# Reading a minibinder's interface with a peptidylprolyl isomerase

The target is a fungal peptidylprolyl isomerase, or possibly one domain of it: MLVQGVTVDIFEHGDREHYPKKNDIIVIHYDGFLLDPTQPDSKGSKVDSSHDRNEPFRTPICVGKVIKGWDEGIPQLSKGSKARLTITPDYGYGSRGFPPVIPPNASLIFDVELLDIK

The starting design is a 72-residue minibinder: QNPSDYELLDEAELTFAQNLYKYAEYILSKGLAKSDSEREKYKRWYEATKQILEDHYKALAKAEGEGEGGGQ

In silico complex, binder last:
């Protein structure tokens, strides 16, 4: 794989029929972490979770409303998929990060479950 | 570190800030932090994201308003 920005590892394939397209509203659960190779599954500090809020996240996809790693990674998932996105800084928050939560040049890991596509 | 560097967020930054504010607020309001140290972390996250969002909306309102004292 020569994609430099996001790697998609699918743990559970969905229906393999309905994939998100530009402007679709995805409904998704996720846990997000800083990438830390010294930790199990390379999951460092948790930076966000829709599970912890007990509320699925809804967003348009492929339109820059979320980070590039999601816009390019999530469309590879069919409805019902569970996957891990590993995201380089350029496809995340770059050299700026998002202080104090995302440091500069952070890679990210997202475990995601694509619940629905509207 | 500079407030002006974060006055206008791009779309993805805005989305993350909104989600993080809700996440931190939820953890704090439900008493879900597992230690005083963790609670202090979420307080910092909450306050930082609150300020970042306020600065974004102030900058947006200023740009839309165009004038400082009489653009009504």

The target's site includes a hydrophobic stretch formed by Tyr30, Phe57, Val66, Ile67 and Tyr93, and a loop carrying Phe98, Pro100, Val101 and Ile102. The target also presents charged side chains, among them Asp48, Asp52, Arg53, Glu55, Lys65 and Arg96. The binder lays its first helix across this surface, while its second helix mainly meets the loop.

All structures here are computed rather than measured, as is every judgment of whether a change helps binding. Each trial makes one change to the binder and is compared with the reference, the best design so far.

## Trial 1: Serine in place of Tyr23

Taken on its own, serine in place of Tyr23 is predicted to favor binding strongly. On the first helix, the tyrosine lies against target Asp48, Asp52 and Arg53 and hydrogen-bonds to Asp52. Serine bonds to target Arg53 instead.

The binder's Phe16, Asn19 and Ile27 now reach target Asp48, Arg53 and Asp52, respectively, although its Tyr26 loses touch with target Asp52. Removing the bulky ring may let the helix settle more snugly. This variant becomes the reference.

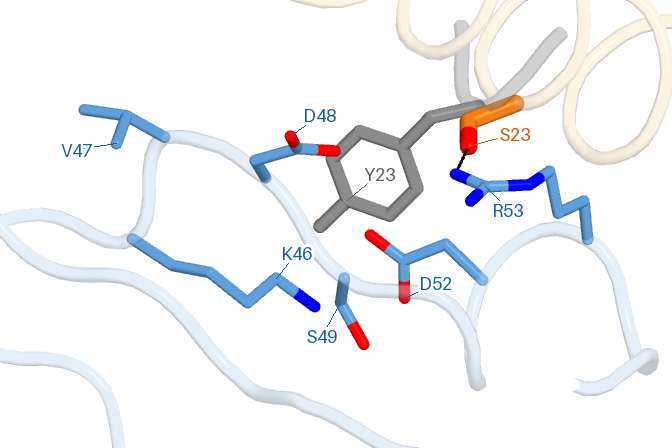
Serine (orange) in place of Tyr23 (gray), with target residues in blue, including Asp48, Asp52 and Arg53. The close-ups each come from a single predicted structure, whose polar contacts are dashed; a bond that most other predictions lack is treated as absent in the text.

## Trial 2: Glutamate in place of Ile27

The variant with glutamate in place of Ile27 shows a predicted loss in affinity. Isoleucine rests against target Asp52, and glutamate brings a negative charge close to that same acid. Repulsion is the likely cost, and the reference keeps isoleucine.

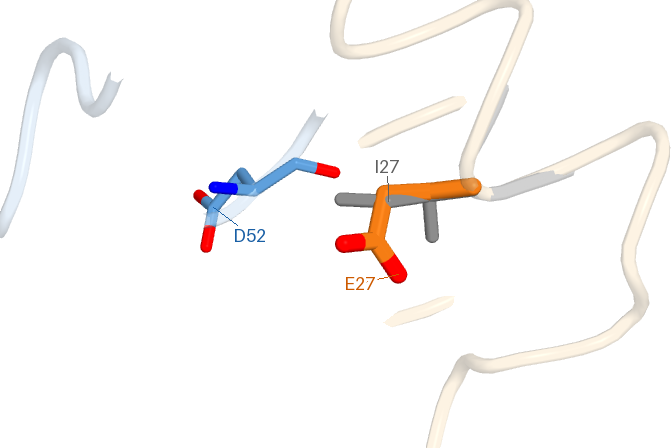
Glutamate in place of Ile27, beside target Asp52.

## Trial 3: Glutamate in place of Ala12

With glutamate in place of Ala12, the modelled interaction is undermined. Both residues, early in the first helix, touch target Val66 and Ile67, so the partners are unchanged. A plausible explanation is that this greasy patch suits a methyl group better than a longer, charged side chain that prefers water. Alanine stays.

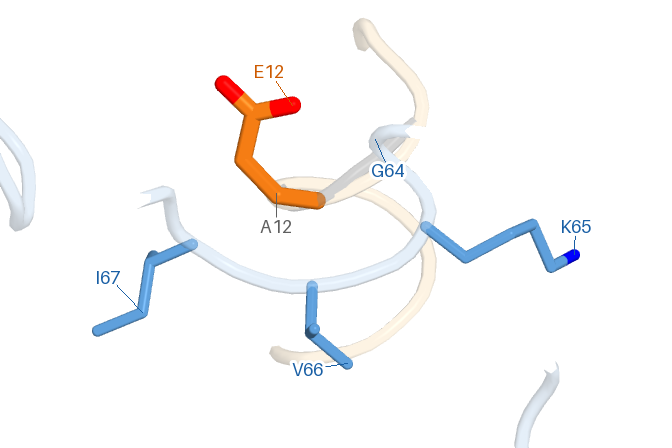
Glutamate in place of Ala12, with target Gly64, Lys65, Val66 and Ile67.

## Trial 4: Phenylalanine in place of Ile27

By itself, phenylalanine in place of Ile27 appears binding-neutral in the prediction. The ring leans on target Asp52 as isoleucine does, and the binder's Tyr42 picks up a hydrogen bond to target Lys46. Tolerance of a larger side chain supports the idea that glutamate's problem here is charge. The reference is unchanged.

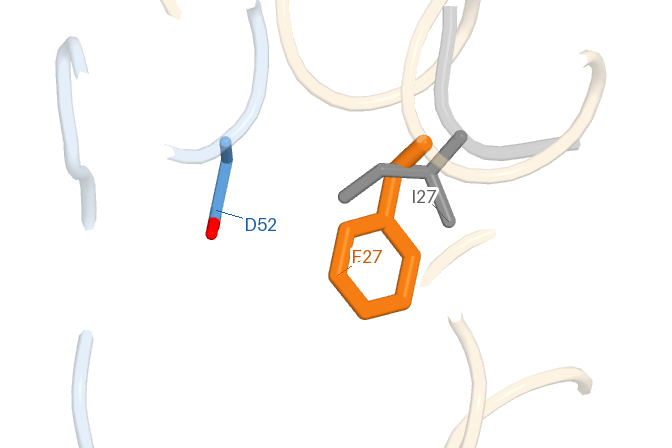
Phenylalanine in place of Ile27, next to target Asp52.

## Trial 5: Leucine in place of Phe16

Assessed against the target, the variant with leucine in place of Phe16 gives a computed gain in affinity. From the middle of the binding face, phenylalanine touches target Asp48, Tyr93, Phe98, Val101 and Ile102. Leucine gives up Val101 and Ile102 but keeps the rest.

Meanwhile, the binder's Leu20 gains contact with target Asp48 and Phe98, and its Lys22 with target Arg53. A smaller hydrophobic residue seems to let its neighbors fit better, even as it reaches less of the target itself. Leucine joins Ser23 in the reference.

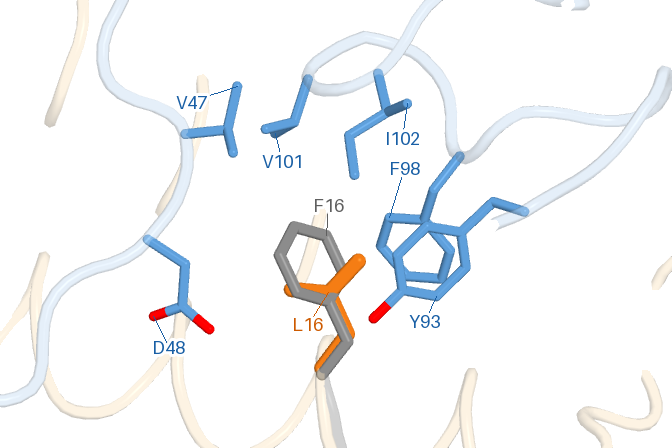
Leucine in place of Phe16, among target Asp48, Tyr93, Phe98, Val101 and Ile102.

## Trial 6: Aspartate in place of Glu47

Aspartate in place of Glu47 leaves the predicted interaction undisturbed. Neither residue makes lasting contact with the target from this spot on the second helix, and the charge is the same, which probably explains the indifference. The change is not carried forward.

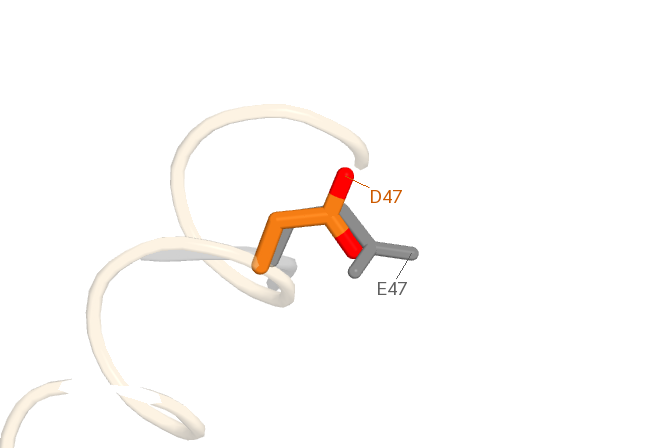
Aspartate in place of Glu47, with no target residue near enough to show.

## Trial 7: Arginine in place of Tyr26

On its own, arginine in place of Tyr26 is expected to favor binding. It preserves the tyrosine's contacts with target Arg53 and Asn54 and adds a hydrogen bond to the backbone of target Asp52. The binder's Ser23 loses its packing against target Arg53.

Arginine is a long, flexible hydrogen-bond donor, well suited to reaching a backbone carbonyl, and that bond may account for the gain. The reference now carries Ser23, Leu16 and Arg26.

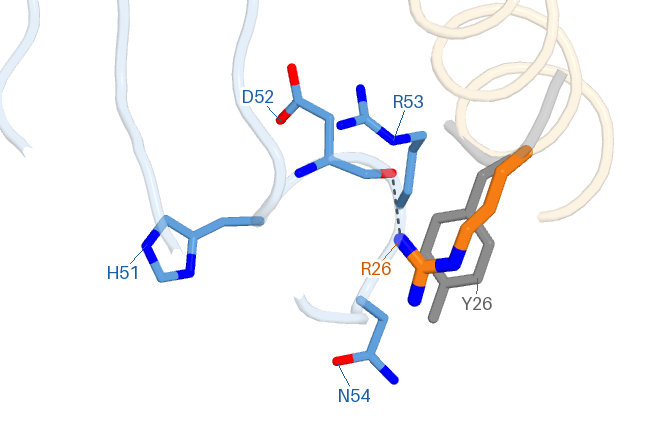
Arginine in place of Tyr26, alongside target His51, Asp52, Arg53 and Asn54.

## Trial 8: Glycine in place of Ala12

The variant with glycine in place of Ala12 comes out with lower predicted affinity. Where alanine nestles against target Val66 and Ile67, glycine only grazes target Gly64, Lys65, Val66 and Tyr93. Losing the methyl group probably costs hydrophobic contact, and glycine may also loosen the helix. Alanine is retained.

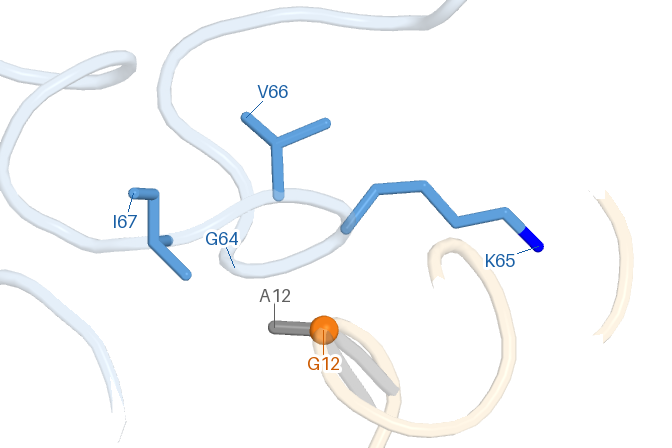
Glycine in place of Ala12, facing target residues Gly64 through Ile67.

## Trial 9: Asparagine in place of Glu13

With asparagine in place of Glu13, the computed interaction holds steady. Contact with target Phe98 survives, but the glutamate's salt bridge to target Arg96 disappears. The binder's Glu7 pairs with that arginine instead, which may compensate. The reference keeps Glu13.

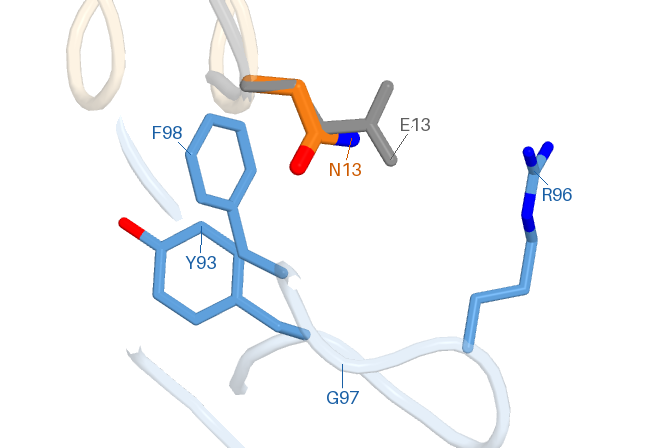
Asparagine in place of Glu13, near target Tyr93, Arg96 and Phe98.

## Trial 10: Aspartate in place of Asn19

Taken alone, aspartate in place of Asn19 is predicted to disfavor binding. Asparagine hydrogen-bonds to target Tyr30 and makes a backbone hydrogen bond with target Arg53. Aspartate loses these bonds, though it still lies against target Arg53 and Phe57.

It also forms a salt bridge with that arginine, but its charge sits close to target Asp48. Repulsion and lost hydrogen bonding apparently outweigh the new pairing, so asparagine stays.

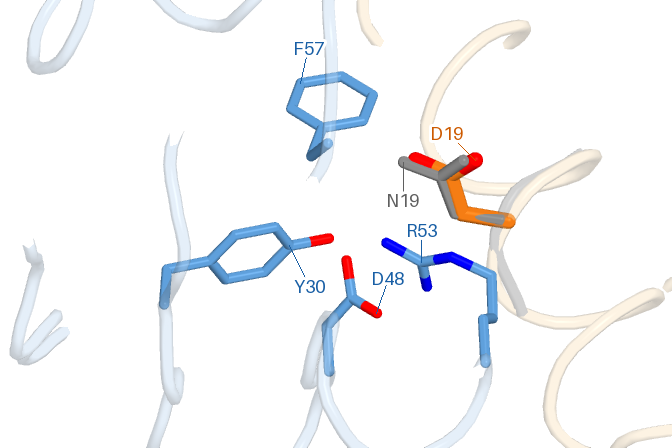
Aspartate in place of Asn19, with target Tyr30, Asp48, Arg53 and Phe57.

## Trial 11: Serine in place of Glu11

The variant with serine in place of Glu11 shows essentially no change in modelled affinity. Serine still touches target Lys65 but cannot make the glutamate's salt bridge to it. Surface charge pairs often contribute little because water competes for both partners, and that may apply here. The reference stands.

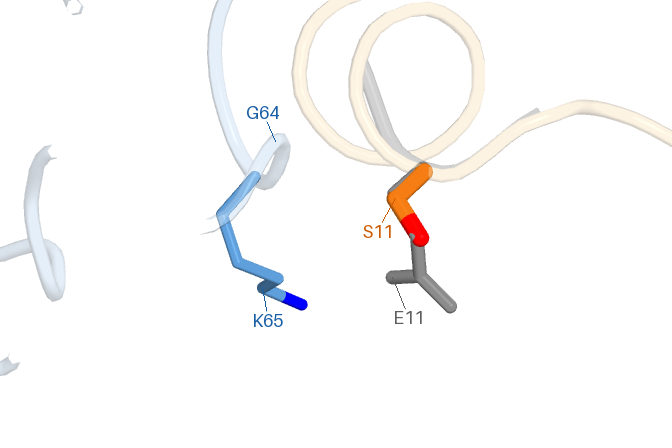
Serine in place of Glu11, beside target Gly64 and Lys65.

## Trial 12: Isoleucine in place of Trp45

Isoleucine in place of Trp45 leaves the predicted interaction about as strong as before. From the second helix, tryptophan spans target Val47 and Val101, whereas isoleucine reaches only Val101. The binder's Tyr42 gains a hydrogen bond to target Lys46, so the lost contact may be either minor or offset. Tryptophan remains.

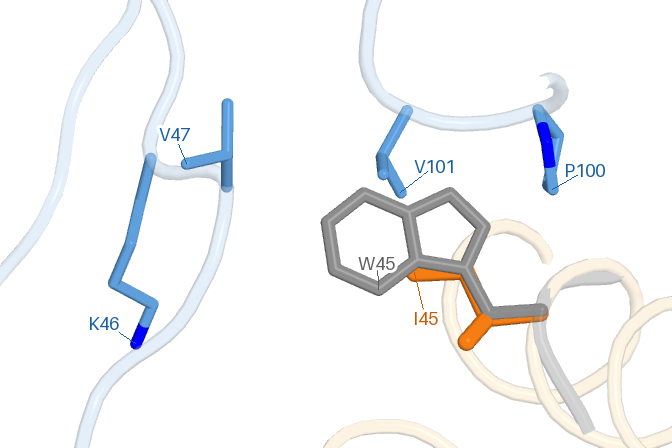
Isoleucine in place of Trp45, with target Lys46, Val47, Pro100 and Val101.

## Trial 13: Proline in place of Ala12

In isolation, proline in place of Ala12 is computed to be binding-neutral. Like alanine, it is compact and nonpolar and sits against target Val66 and Ile67. Proline often disrupts helices, but may be tolerated this early in one. The reference keeps alanine.

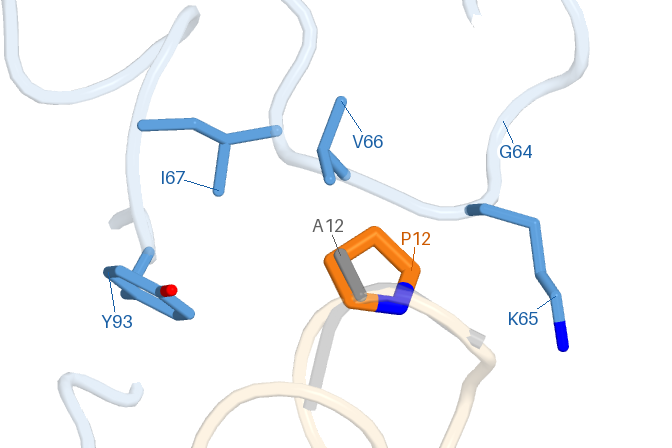
Proline in place of Ala12, near target Val66, Ile67 and Tyr93.

## Trial 14: Aspartate in place of Glu13

Set against the target, the variant with aspartate in place of Glu13 has about the same predicted affinity. The shorter acid maintains both the salt bridge to target Arg96 and the contact with target Phe98, and the binder's Asp10 also pairs with that arginine. As with asparagine, the exact side chain seems to matter little. The change is set aside.

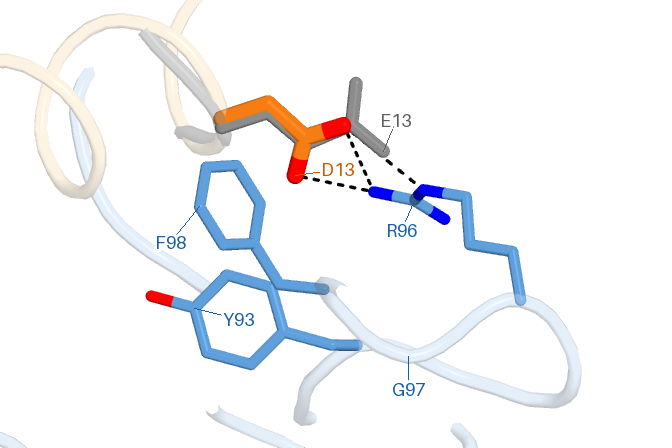
Aspartate in place of Glu13, with target Tyr93, Arg96, Gly97 and Phe98.

## Trial 15: Arginine in place of Leu16

Due to arginine in place of Leu16, the modelled interaction is severely undermined. Leucine fits against target Asp48, Tyr93 and Phe98, but the arginine variant cannot be placed reliably, so its contacts are unknown. One possibility is that a long, charged side chain is too costly to bury in this largely hydrophobic spot, even with an acid nearby. Leucine stays.

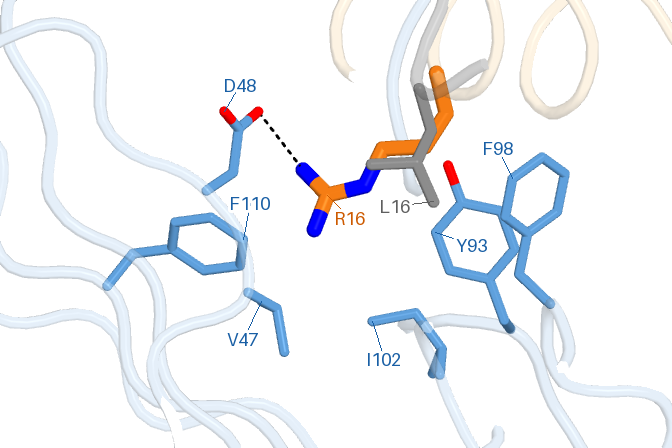
Arginine in place of Leu16, drawn with target residues including Asp48, Tyr93, Phe98 and Phe110.

## Trial 16: Glutamine in place of Tyr42

Taken on its own, glutamine in place of Tyr42 appears neutral for predicted binding. The tyrosine, on the second helix, hydrogen-bonds to target Asp52, while glutamine finds no consistent partner. This suggests that the bond adds little. The reference retains tyrosine.

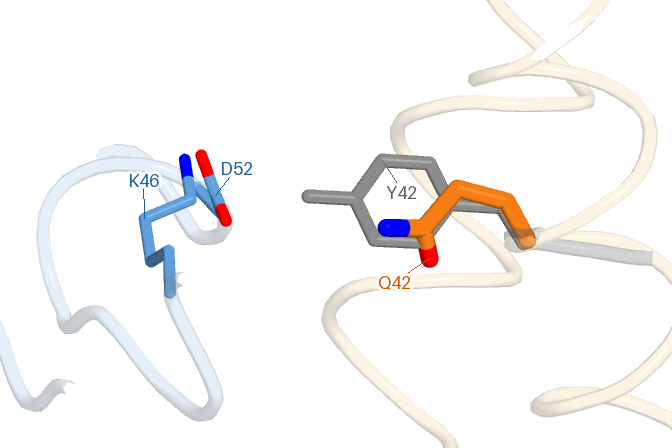
Glutamine in place of Tyr42, with target Lys46 and Asp52.

## Trial 17: Arginine in place of Lys22

The variant with arginine in place of Lys22 shows no appreciable change in computed affinity. Either residue touches target Arg53 and forms a salt bridge with target Glu55. The new side chain brings its positive charge close to target Arg53, while the binder's Glu7 gains a salt bridge to target Arg96. These effects may be small or may cancel, and lysine stays.

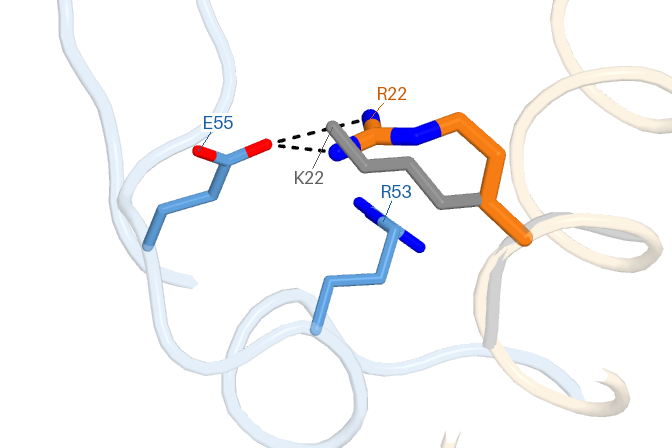
Arginine in place of Lys22, near target Arg53 and Glu55.

## The resulting design

The best design of the series combines Leu16, Ser23 and Arg26, and ranks far above the start in predicted binding. Its interface is modelled with confidence.

Its sequence is: QNPSDYELLDEAELTLAQNLYKSAERILSKGLAKSDSEREKYKRWYEATKQILEDHYKALAKAEGEGEGGGQ

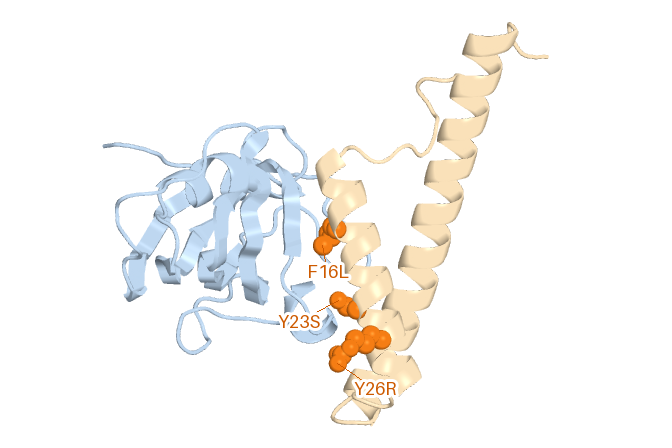
The whole final complex, with the target in pale blue, the binder in pale orange and the changed side chains Leu16, Ser23 and Arg26 as orange spheres.

## What this target wants from a binder

The predictions favor an interface carried by the binder's first helix. Position 12 does best with a compact nonpolar residue, alanine or proline, against target Val66 and Ile67. Position 16 prefers leucine to phenylalanine beside target Tyr93 and Phe98. The binder's Thr15, Ala17, Leu20, Ala48 and Ile52 also touch the target, but their preferences are untested.

Farther along the first helix, the favored residues make hydrogen bonds: a neutral asparagine at 19 to target Tyr30, a small serine at 23 to target Arg53, and a long arginine at 26 to the backbone of target Asp52. Position 27 accepts isoleucine or phenylalanine, and binder positions 11, 13, 22, 42, 45 and 47 tolerate the substitutions tried.

The predictions argue against acids at binder positions 12, 19 and 27, glycine at 12, a bulky tyrosine at 23 and, very strongly, arginine at 16. Overall, they reward a good fit and well-placed hydrogen bonds more than extra bulk or any one salt bridge.